# Minibinder variants against a peptidyl-prolyl cis-trans isomerase

The target was the peptidyl-prolyl cis-trans isomerase of Sandaracinobacteroides saxicola.

Target sequence: MVMLLLAVPAWAQAAQAPQAVPAKDAGPKDMVTTARDAGMQVLSGDAKFNPSDPENLLYIDLSTGGRVTILMRPDFAPKHVERIKLLARRGFYDGLLFHRVIDGFMAQTGDPKGTGQGGSELPDLKAEFNELPHVRGAVSMARTDKPDTANSQFFIVFDPVLKLDRSYTVWGRVIDGMQWVDAIARGEPPANPSRMLQVSVAADRKPPPDFAAAAAKDDAAARDALAAEAAKLGAAPPKQ

Starting binder: MRDLRGFPIVTDKKIKKLADAWLMSEAEMKAELAKAIRQYAKEQGGDPEAITEEDIEAYFSLPADER

This is the structural model for those sequences.
């Protein structure tokens, strides 16, 4: 008897962990059940998919010190990949925080408010559940408990979380630079969140930023915040 | 017979399909699945190191899915 037979009840609650609150109630919601079933049957073995095409590669330049390369799969999640590329090209993701990072599970980002409560002004996306498994480095869209509520938030899986398969829209996988993802600061939210310095489609040939300069800027901001807090404490003389 | 929704029964044919989807070798995909099985056992209060290679191989050697 394998241990897997006793596991179902407890993890169902953990399946809610990669959640996002959409910016607005937009997009179709009345097709959730039907779209889920139809989406589960979509598996592309498209021989014309070219994993070397720079239009199918996304760069995330992380404040952890390096460039991450994500292979996108528009043949499995066409509208989600279109959304990611559109937002990346608008600079929407530049500077955004990893606001919810759970060790051994995933790192979540893509909320311009940095809280998990926001998203883009674009309509929510219909689910594109597919056969791509949530293995290490998989990149998947966050959503509420309702399937058709993905917007701009996404997460990168640290370790395999196959219980999310066919319940979240996987759209890519980290194929280079996973060590920089591994270094993302943990917490819900982290005390000192890591951030995406720049997000770009590889075809646009944006050079990586000066990671050392970005780190120095973060250190200076942290020193200024500590000095400001200390000044507040010193401005009100302690009562003896 | 129980529905194991958290860890679906995985046949050799399914492993190849999943590996092909991510442009991975079947060995790499099996390694990912084994890690997921061990992590699942830990979440259930078990000892992930008590799961032997024989247990994992038995999991992958189940008959082709019944649909």
């Amino acid at each position: 008897m394998v241990m897997l037979l006793l596991a179902v009840p407890a993890w169902a609650q953990a399946a809610q962990a990669p959640q996002a609150v959409p910016a607005k109630d937009a997009g179709p919601k009345d097709m959730v059940t039907t779209a889920r079933d139809a989406g589960m049957q979509v598996l592309s073995g498209d021989a014309k998919f070219n994993p070397s095409d720079p239009e199918n590669l996304l760069y995330i330049d992380l404040s952890t010190g390096g460039r991450v390369t994500i292979l996108m799969r528009p043949d499995f999640a066409p509208k989600h990949v279109e959304r990611i590329k559109l937002l990346a090209r608008r600079g929407f993701y530049d500077g955004l925080l990893f606001h919810r990072v759970i060790d051994g599970f995933m790192a979540q980002t893509g909320d311009p408010k940095g809280t998990g409560q926001g998203g883009s002004e674009l309509p929510d996306l219909k689910a594109e559940f597919n056969e791509l498994p949530h293995v290490r480095g998989a990149v998947s869209m966050a959503r509420t408990d309702k399937p058709d509520t993905a917007n701009s938030q996404f997460f990168i899986v640290f370790d395999p979380v196959l219980k999310l398969d066919r319940s979240y829209t996987v759209w890519g996988r980290v194929i280079d630079g996973m060590q920089w993802v591994d270094a993302i600061a943990r917490g819900e939210p982290p005390a000192n969140p890591s951030r995406m310095l720049q997000v770009s489609v590889a075809a646009d040939r944006k050079p990586p930023p000066d990671f050392a300069a970005a780190a120095a800027k973060d250190d200076a901001a942290a020193r200024d915040a500590l000095a400001a807090e200390a000044a507040k404490l010193g401005a009100a003389p302690p009562k003896q | 017979m129980r529905d194991l929704r958290g860890f679906p029964i995985v046949t050799d044919k399914k492993i190849k399909k999943l590996a092909d989807a991510w442009l991975m070798s079947e060995a790499e995909m099996k390694a990912e699945l084994a890690k997921a099985i061990r992590q699942y056992a830990k979440e259930q209060g078990g000892d992930p190191e008590a799961i032997t290679e024989e247990d994992i191989e038995a999991y992958f050697s189940l008959p082709a899915d019944e649909r």

All structures and outcomes here are model predictions, and none was measured.

1. The predicted outcome of L4E, K35D and E43N was a loss in target engagement. No reliable pose emerged. In the parent, binder Lys35 and Glu43 formed salt bridges with target Asp159 and Lys163, while Leu4 made no steady contact. Placing aspartate near Asp159 and neutralizing position 43 probably undid that charge pairing.

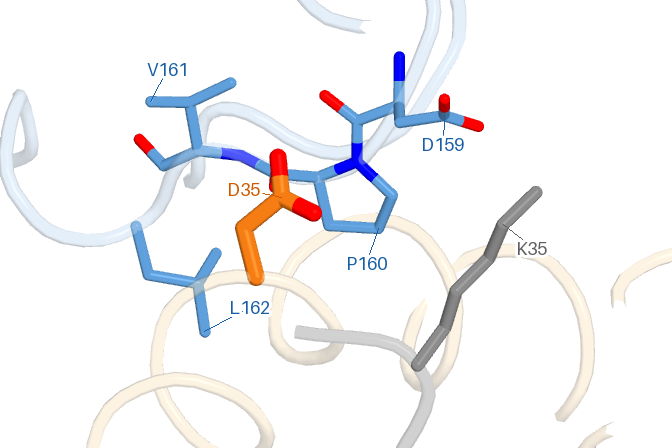
K35D near target Asp159 and Pro160, laid onto the parent's pose, with the old side chain gray, the new one orange and target residues blue. In every panel, a dashed line is a polar contact in that particular model; the text follows the consensus of the predictions, so the two can differ.

2. Computationally, the binder carrying A21L, W22F and I56L bound better and became the parent. On the first helix, Leu21 kept alanine's backbone hydrogen bond to target Arg73 and added packing against Arg73, Phe76 and Leu132. Phe22 lost tryptophan's hydrogen bonds but stayed against target Leu132, Pro133, Gly172 and Arg173, and reached Val135. Position 56 remained outside the interface. Extra nonpolar contact may explain the gain.

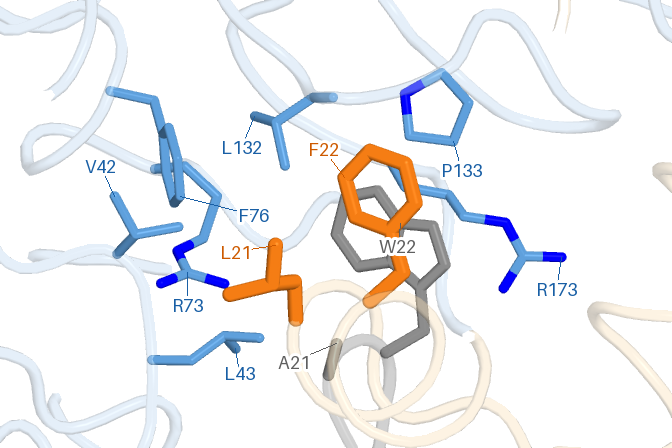
W22F and A21L beside target Arg73, Phe76, Leu132, Pro133 and Arg173.

3. K17L, L23F and A36V appeared to impair predicted binding. Leu17 found no partner, loop residue Phe23 met target Pro51 and Leu71 as leucine had, and Val36 kept alanine's contacts with target Pro160 and Leu162. The pose shifted and binder Lys13 no longer packed against target Glu131, but the contacts offered no clear explanation.

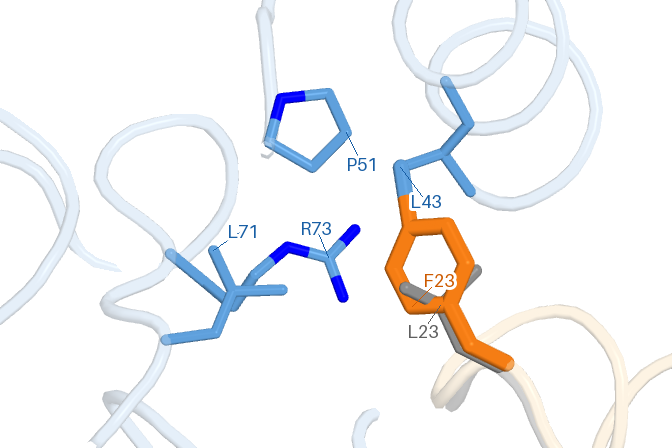
L23F near target Pro51 and Leu71, with the parent laid onto the new pose.

4. For the F22D, E32A and A36S variant, the computed verdict was strongly detrimental. It could not be placed with confidence. Asp22 put a charge where a ring had covered largely nonpolar surface. On the second helix, Ala32 removed a glutamate that had lain against target Val135, Arg136 and Pro160 and hydrogen-bonded to the Arg136 backbone. Either edit could have been costly, as could the more polar Ser36.

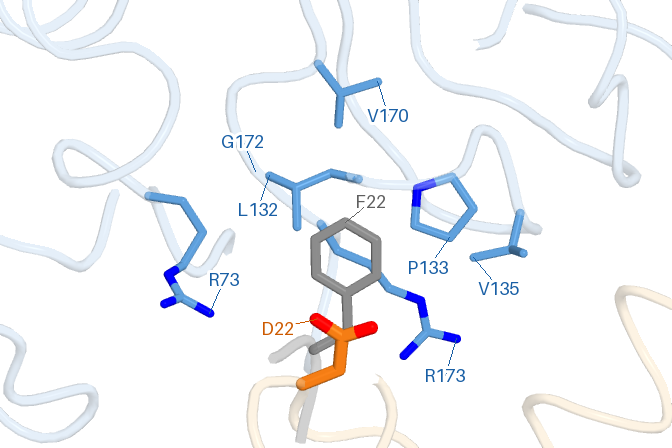
F22D among target Leu132, Pro133, Val135 and Arg173, laid onto the parent's pose.

5. The modelled outcome of D12I, K13R, K35T and A36S was a large loss. Ile12 removed a negative charge near target Glu131, but Arg13 did not keep lysine's salt bridge to that residue. Thr35 still touched target Pro160 without pairing with Asp159, and Ser36 retained only Leu162. The lost charge pairs and thinner packing plausibly added up.

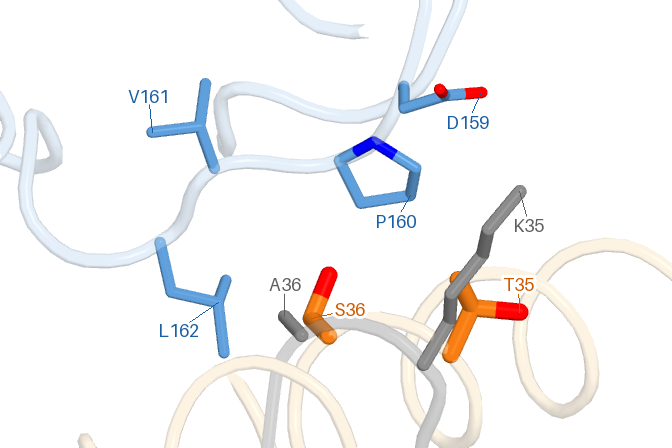
K35T and A36S facing target Asp159, Pro160 and Leu162.

6. The binder carrying K13E, K17R and F22W was predicted to bind less well than the parent. The salt bridge to target Glu131 passed from position 13 to Arg17, and Trp22 recovered its original hydrogen bonds. Binder Glu32, however, stopped packing against target Arg136. Adding an acid near Glu131 may have hurt, though Glu13 made no steady contact.

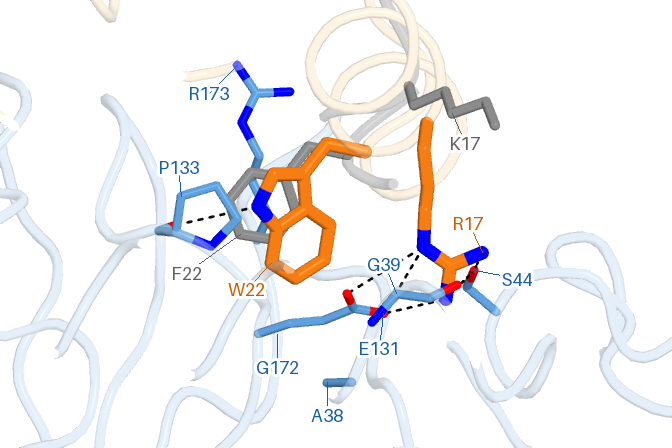
F22W and K17R with target Glu131, Pro133, Gly172 and Arg173.

7. F22I, M24L and K35M appeared to weaken computed binding severely. Ile22 gained a backbone hydrogen bond to target Arg173 but packed only against Pro133, suggesting that a branched side chain could not cover the ring's footprint. Leu24 touched Arg173 as methionine had. Met35 lay against target Arg136 and Pro160 but gave up the Asp159 salt bridge.

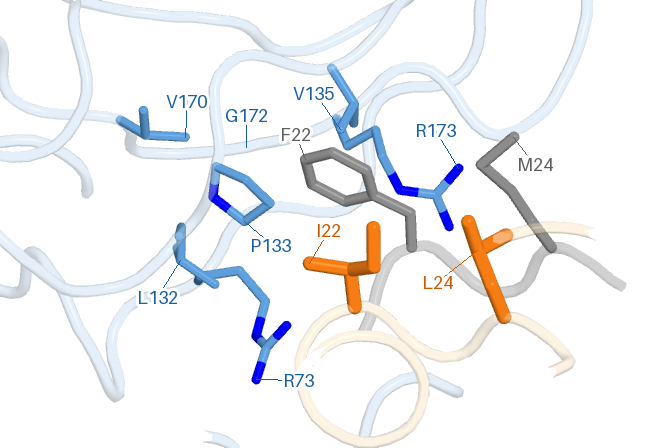
F22I and M24L near target Pro133, Val135 and Arg173.

8. The L21A, F22W and M24V variant was predicted to be highly detrimental. The binder took a different pose. Ala21 lost packing against target Arg73 and Leu132, Trp22 packed broadly without its earlier hydrogen bonds, and position 24 moved from target Arg173 to Met31. The shorter side chains may have anchored the end of the first helix less well.

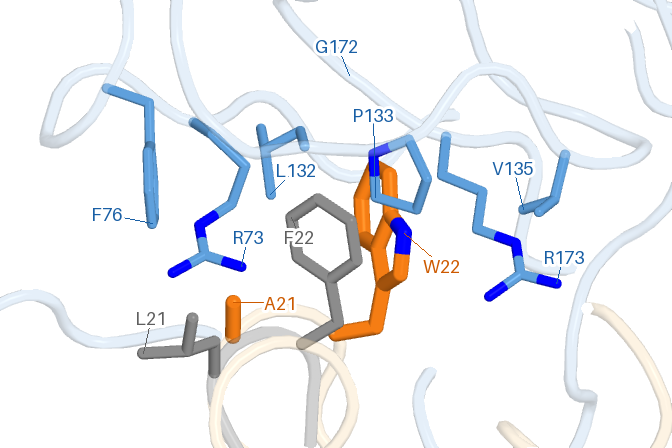
F22W and L21A near target Arg73, Phe76, Pro133 and Arg173, with the parent laid onto the new pose.

9. The predicted outcome of T11W, K13R, K17L and L33Y was an improvement, and all were carried forward. Previously unengaged positions found nonpolar partners: loop residue Trp11 met target Val32, and Leu17 met target Met40 and Leu43. Tyr33 packed against target Met31 and Leu162, where leucine had only grazed Leu162. This added surface apparently outweighed the Glu131 salt bridge lost with Arg13. K13R and K17L had both appeared in poorer variants, so their effects probably depended on the accompanying edits.

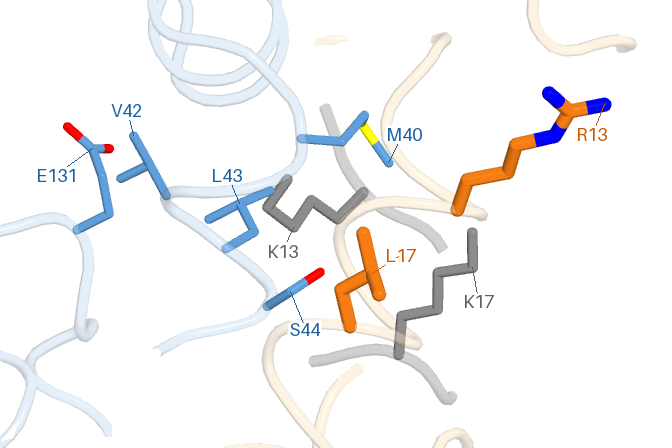
K17L and K13R near target Met40, Leu43 and Glu131.

10. Computationally, the binder carrying G6A, F22M and M29Y bound much less well than the parent. Met22 reached target Ala138 but lost Val135, Gly172 and the backbone hydrogen bond to Arg173 that Phe22 made in this parent. Tyr29, on the second helix, gave up methionine's packing against target Pro133 and Val135. Ala6 touched nothing steadily. Poorer coverage around Val135 was a plausible cause, although binder Met24 moved against it.

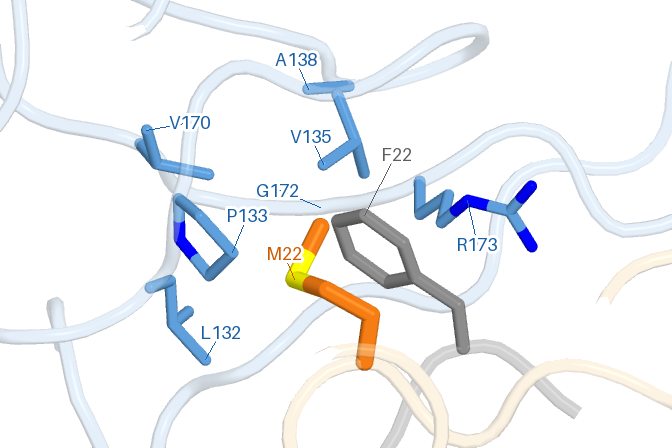
F22M beside target Leu132, Pro133, Val135, Ala138 and Arg173.

11. K14M, F22Y, E32I and E43Y appeared to impair modelled binding greatly. No dependable pose was found. Tyr22 added a hydroxyl to a closely packed ring, and Ile32 could not supply glutamate's hydrogen bond to the target Arg136 backbone. The other edits replaced binder Lys14, which had touched target Ala35 and Leu43, and binder Glu43, which had touched target Pro22. The effect of the hydroxyl alone remained unknown.

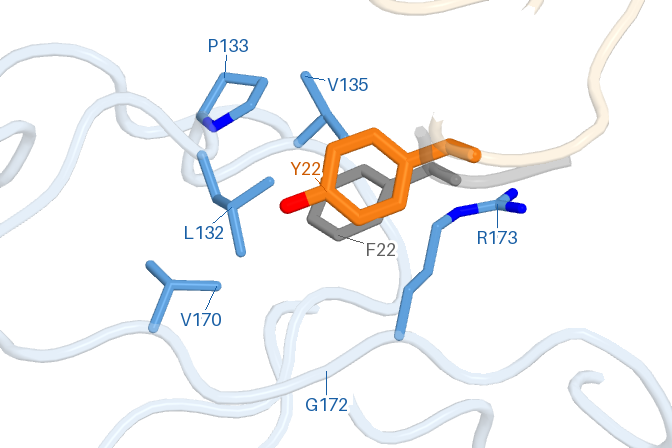
F22Y among target Leu132, Pro133, Val135 and Arg173, laid onto the parent's pose.

12. For the F22S, E32D and E43Q variant, the computed verdict was a heavy loss. In a different pose, Ser22 kept only the backbone hydrogen bond to target Arg173, and Gln43 had no steady partner. Asp32 touched target Arg136 but lost the hydrogen bond and the packing against Val135 and Pro160. Glutamate's reach therefore seemed to matter, beyond its charge.

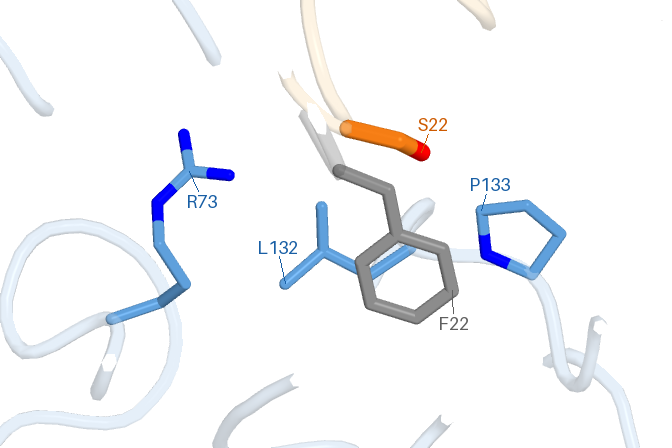
F22S near target Arg73, Leu132 and Pro133, with the parent laid onto the new pose.

13. The predicted outcome of L21A, F22W and E26P was essentially no change, and the parent was kept. Ala21 lost leucine's packing, while Trp22 reached target Arg73 and Val170 and hydrogen-bonded to the Pro133 backbone, perhaps compensating. Pro26 lay outside the interface. The same edits at 21 and 22 had fared far worse in variant 8, which cast suspicion on M24V, although the parents also differed.

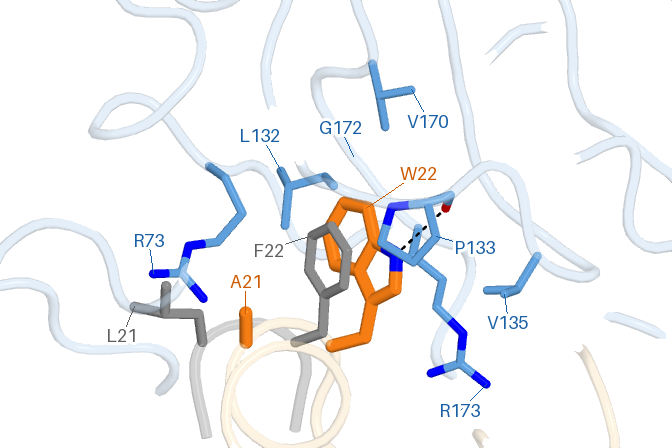
F22W and L21A with target Arg73, Pro133, Val170 and Arg173.

14. The binder carrying L17R, L21Y and A41V was predicted to bind better and became the parent. Arg17 traded packing against target Met40 and Leu43 for a salt bridge with Glu131. Tyr21 kept the contacts with target Arg73, Phe76 and Leu132, lost Leu43, and both packed against and hydrogen-bonded to Glu131. Val41 made no steady contact. Engaging Glu131 probably helped, as may binder Trp11 settling against target Pro28 and Leu162.

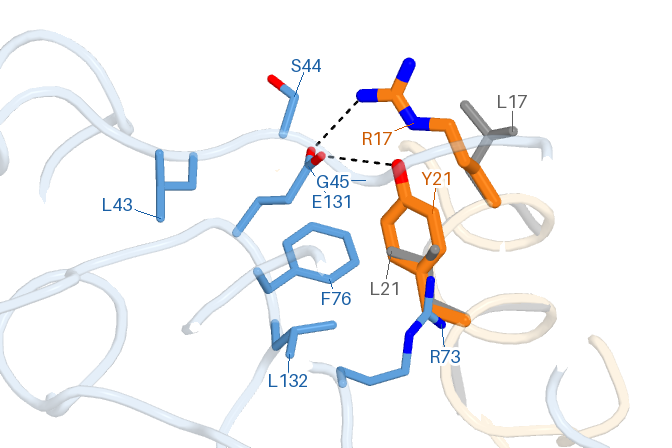
L21Y and L17R near target Arg73, Phe76, Glu131 and Leu132.

15. F22P, E32K and A36Y appeared to damage predicted binding badly. The model gave no trustworthy pose. Pro22 removed the aromatic ring and may have distorted the helix, Lys32 reversed the charge beside target Arg136, and Tyr36 added bulk where alanine had fitted against target Pro160 and Leu162. Any of these could have contributed.

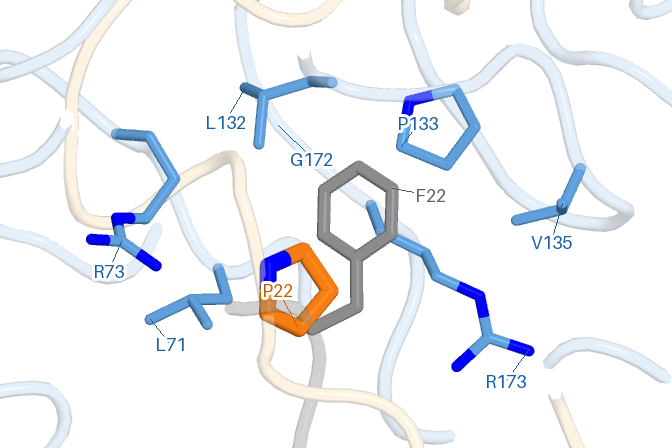
F22P near target Leu132, Pro133, Val135 and Arg173, laid onto the parent's pose.

16. The V10S, W11T and Y33L variant was computed to be detrimental. Loop positions 10 and 11 both lost target Pro28, position 11 also lost Leu162, and Leu33 only brushed Leu162. Binder Phe7 moved against that leucine, evidently without making up the difference. Undoing T11W and L33Y here supported their value, though neither was tested alone.

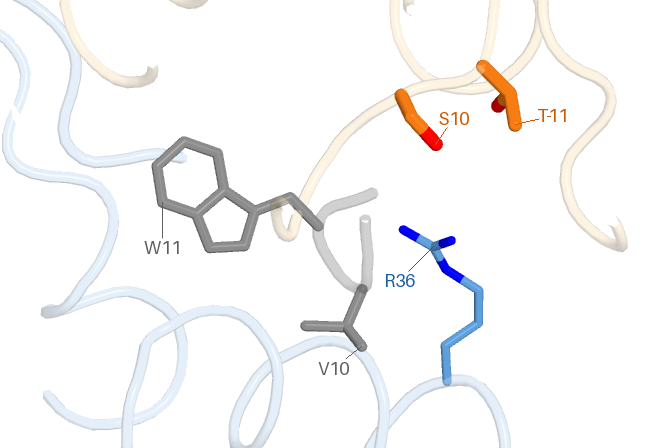
V10S and W11T near target Arg36, with the parent laid onto the new pose.

Variant 14 was the best overall, with a confidently modelled interface and far better predicted binding than the start. It carried T11W, K13R, K17R, A21Y, W22F, L33Y, A41V and I56L.

Final binder: MRDLRGFPIVWDRKIKRLADYFLMSEAEMKAEYAKAIRQYVKEQGGDPEAITEEDLEAYFSLPADER

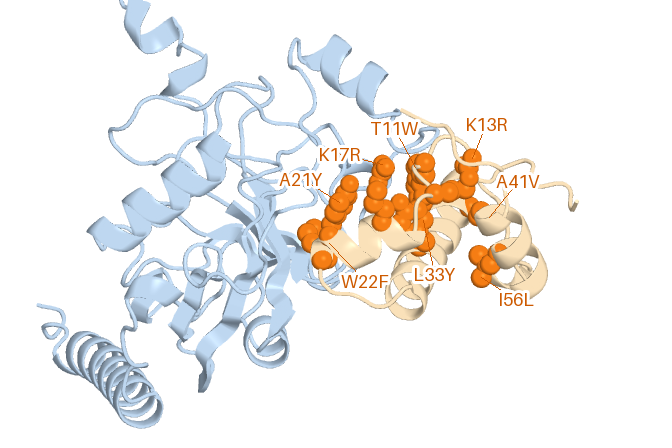
The final complex, with the target pale blue, the binder pale orange and side chains that differ from the start as orange spheres.

Every variant combined several edits, so preferences at single positions remain inferences. The predictions favored an aromatic anchor at binder position 22, on target Leu132, Pro133, Val135, Gly172 and Arg173. Phenylalanine served best, and tryptophan was tolerated in one setting. Beside it they favored Tyr21 and Arg17, pairing with target Glu131, and retention of Leu23 and Met24.

On the binder's second helix, they favored Met29 against target Pro133 and Val135, Glu32 reaching the Arg136 backbone, and a small nonpolar Ala36 against Pro160 and Leu162. Binder Lys35 and Glu43 supplied charges complementary to target Asp159 and Lys163. Large aromatics at binder positions 11 and 33 extended the packing around target Leu162.

The predictions argued against non-aromatic residues at binder position 22, any tested replacement of Glu32 (always edited together with position 22), removal of the positive charge at 35, and bulkier or polar side chains at 36.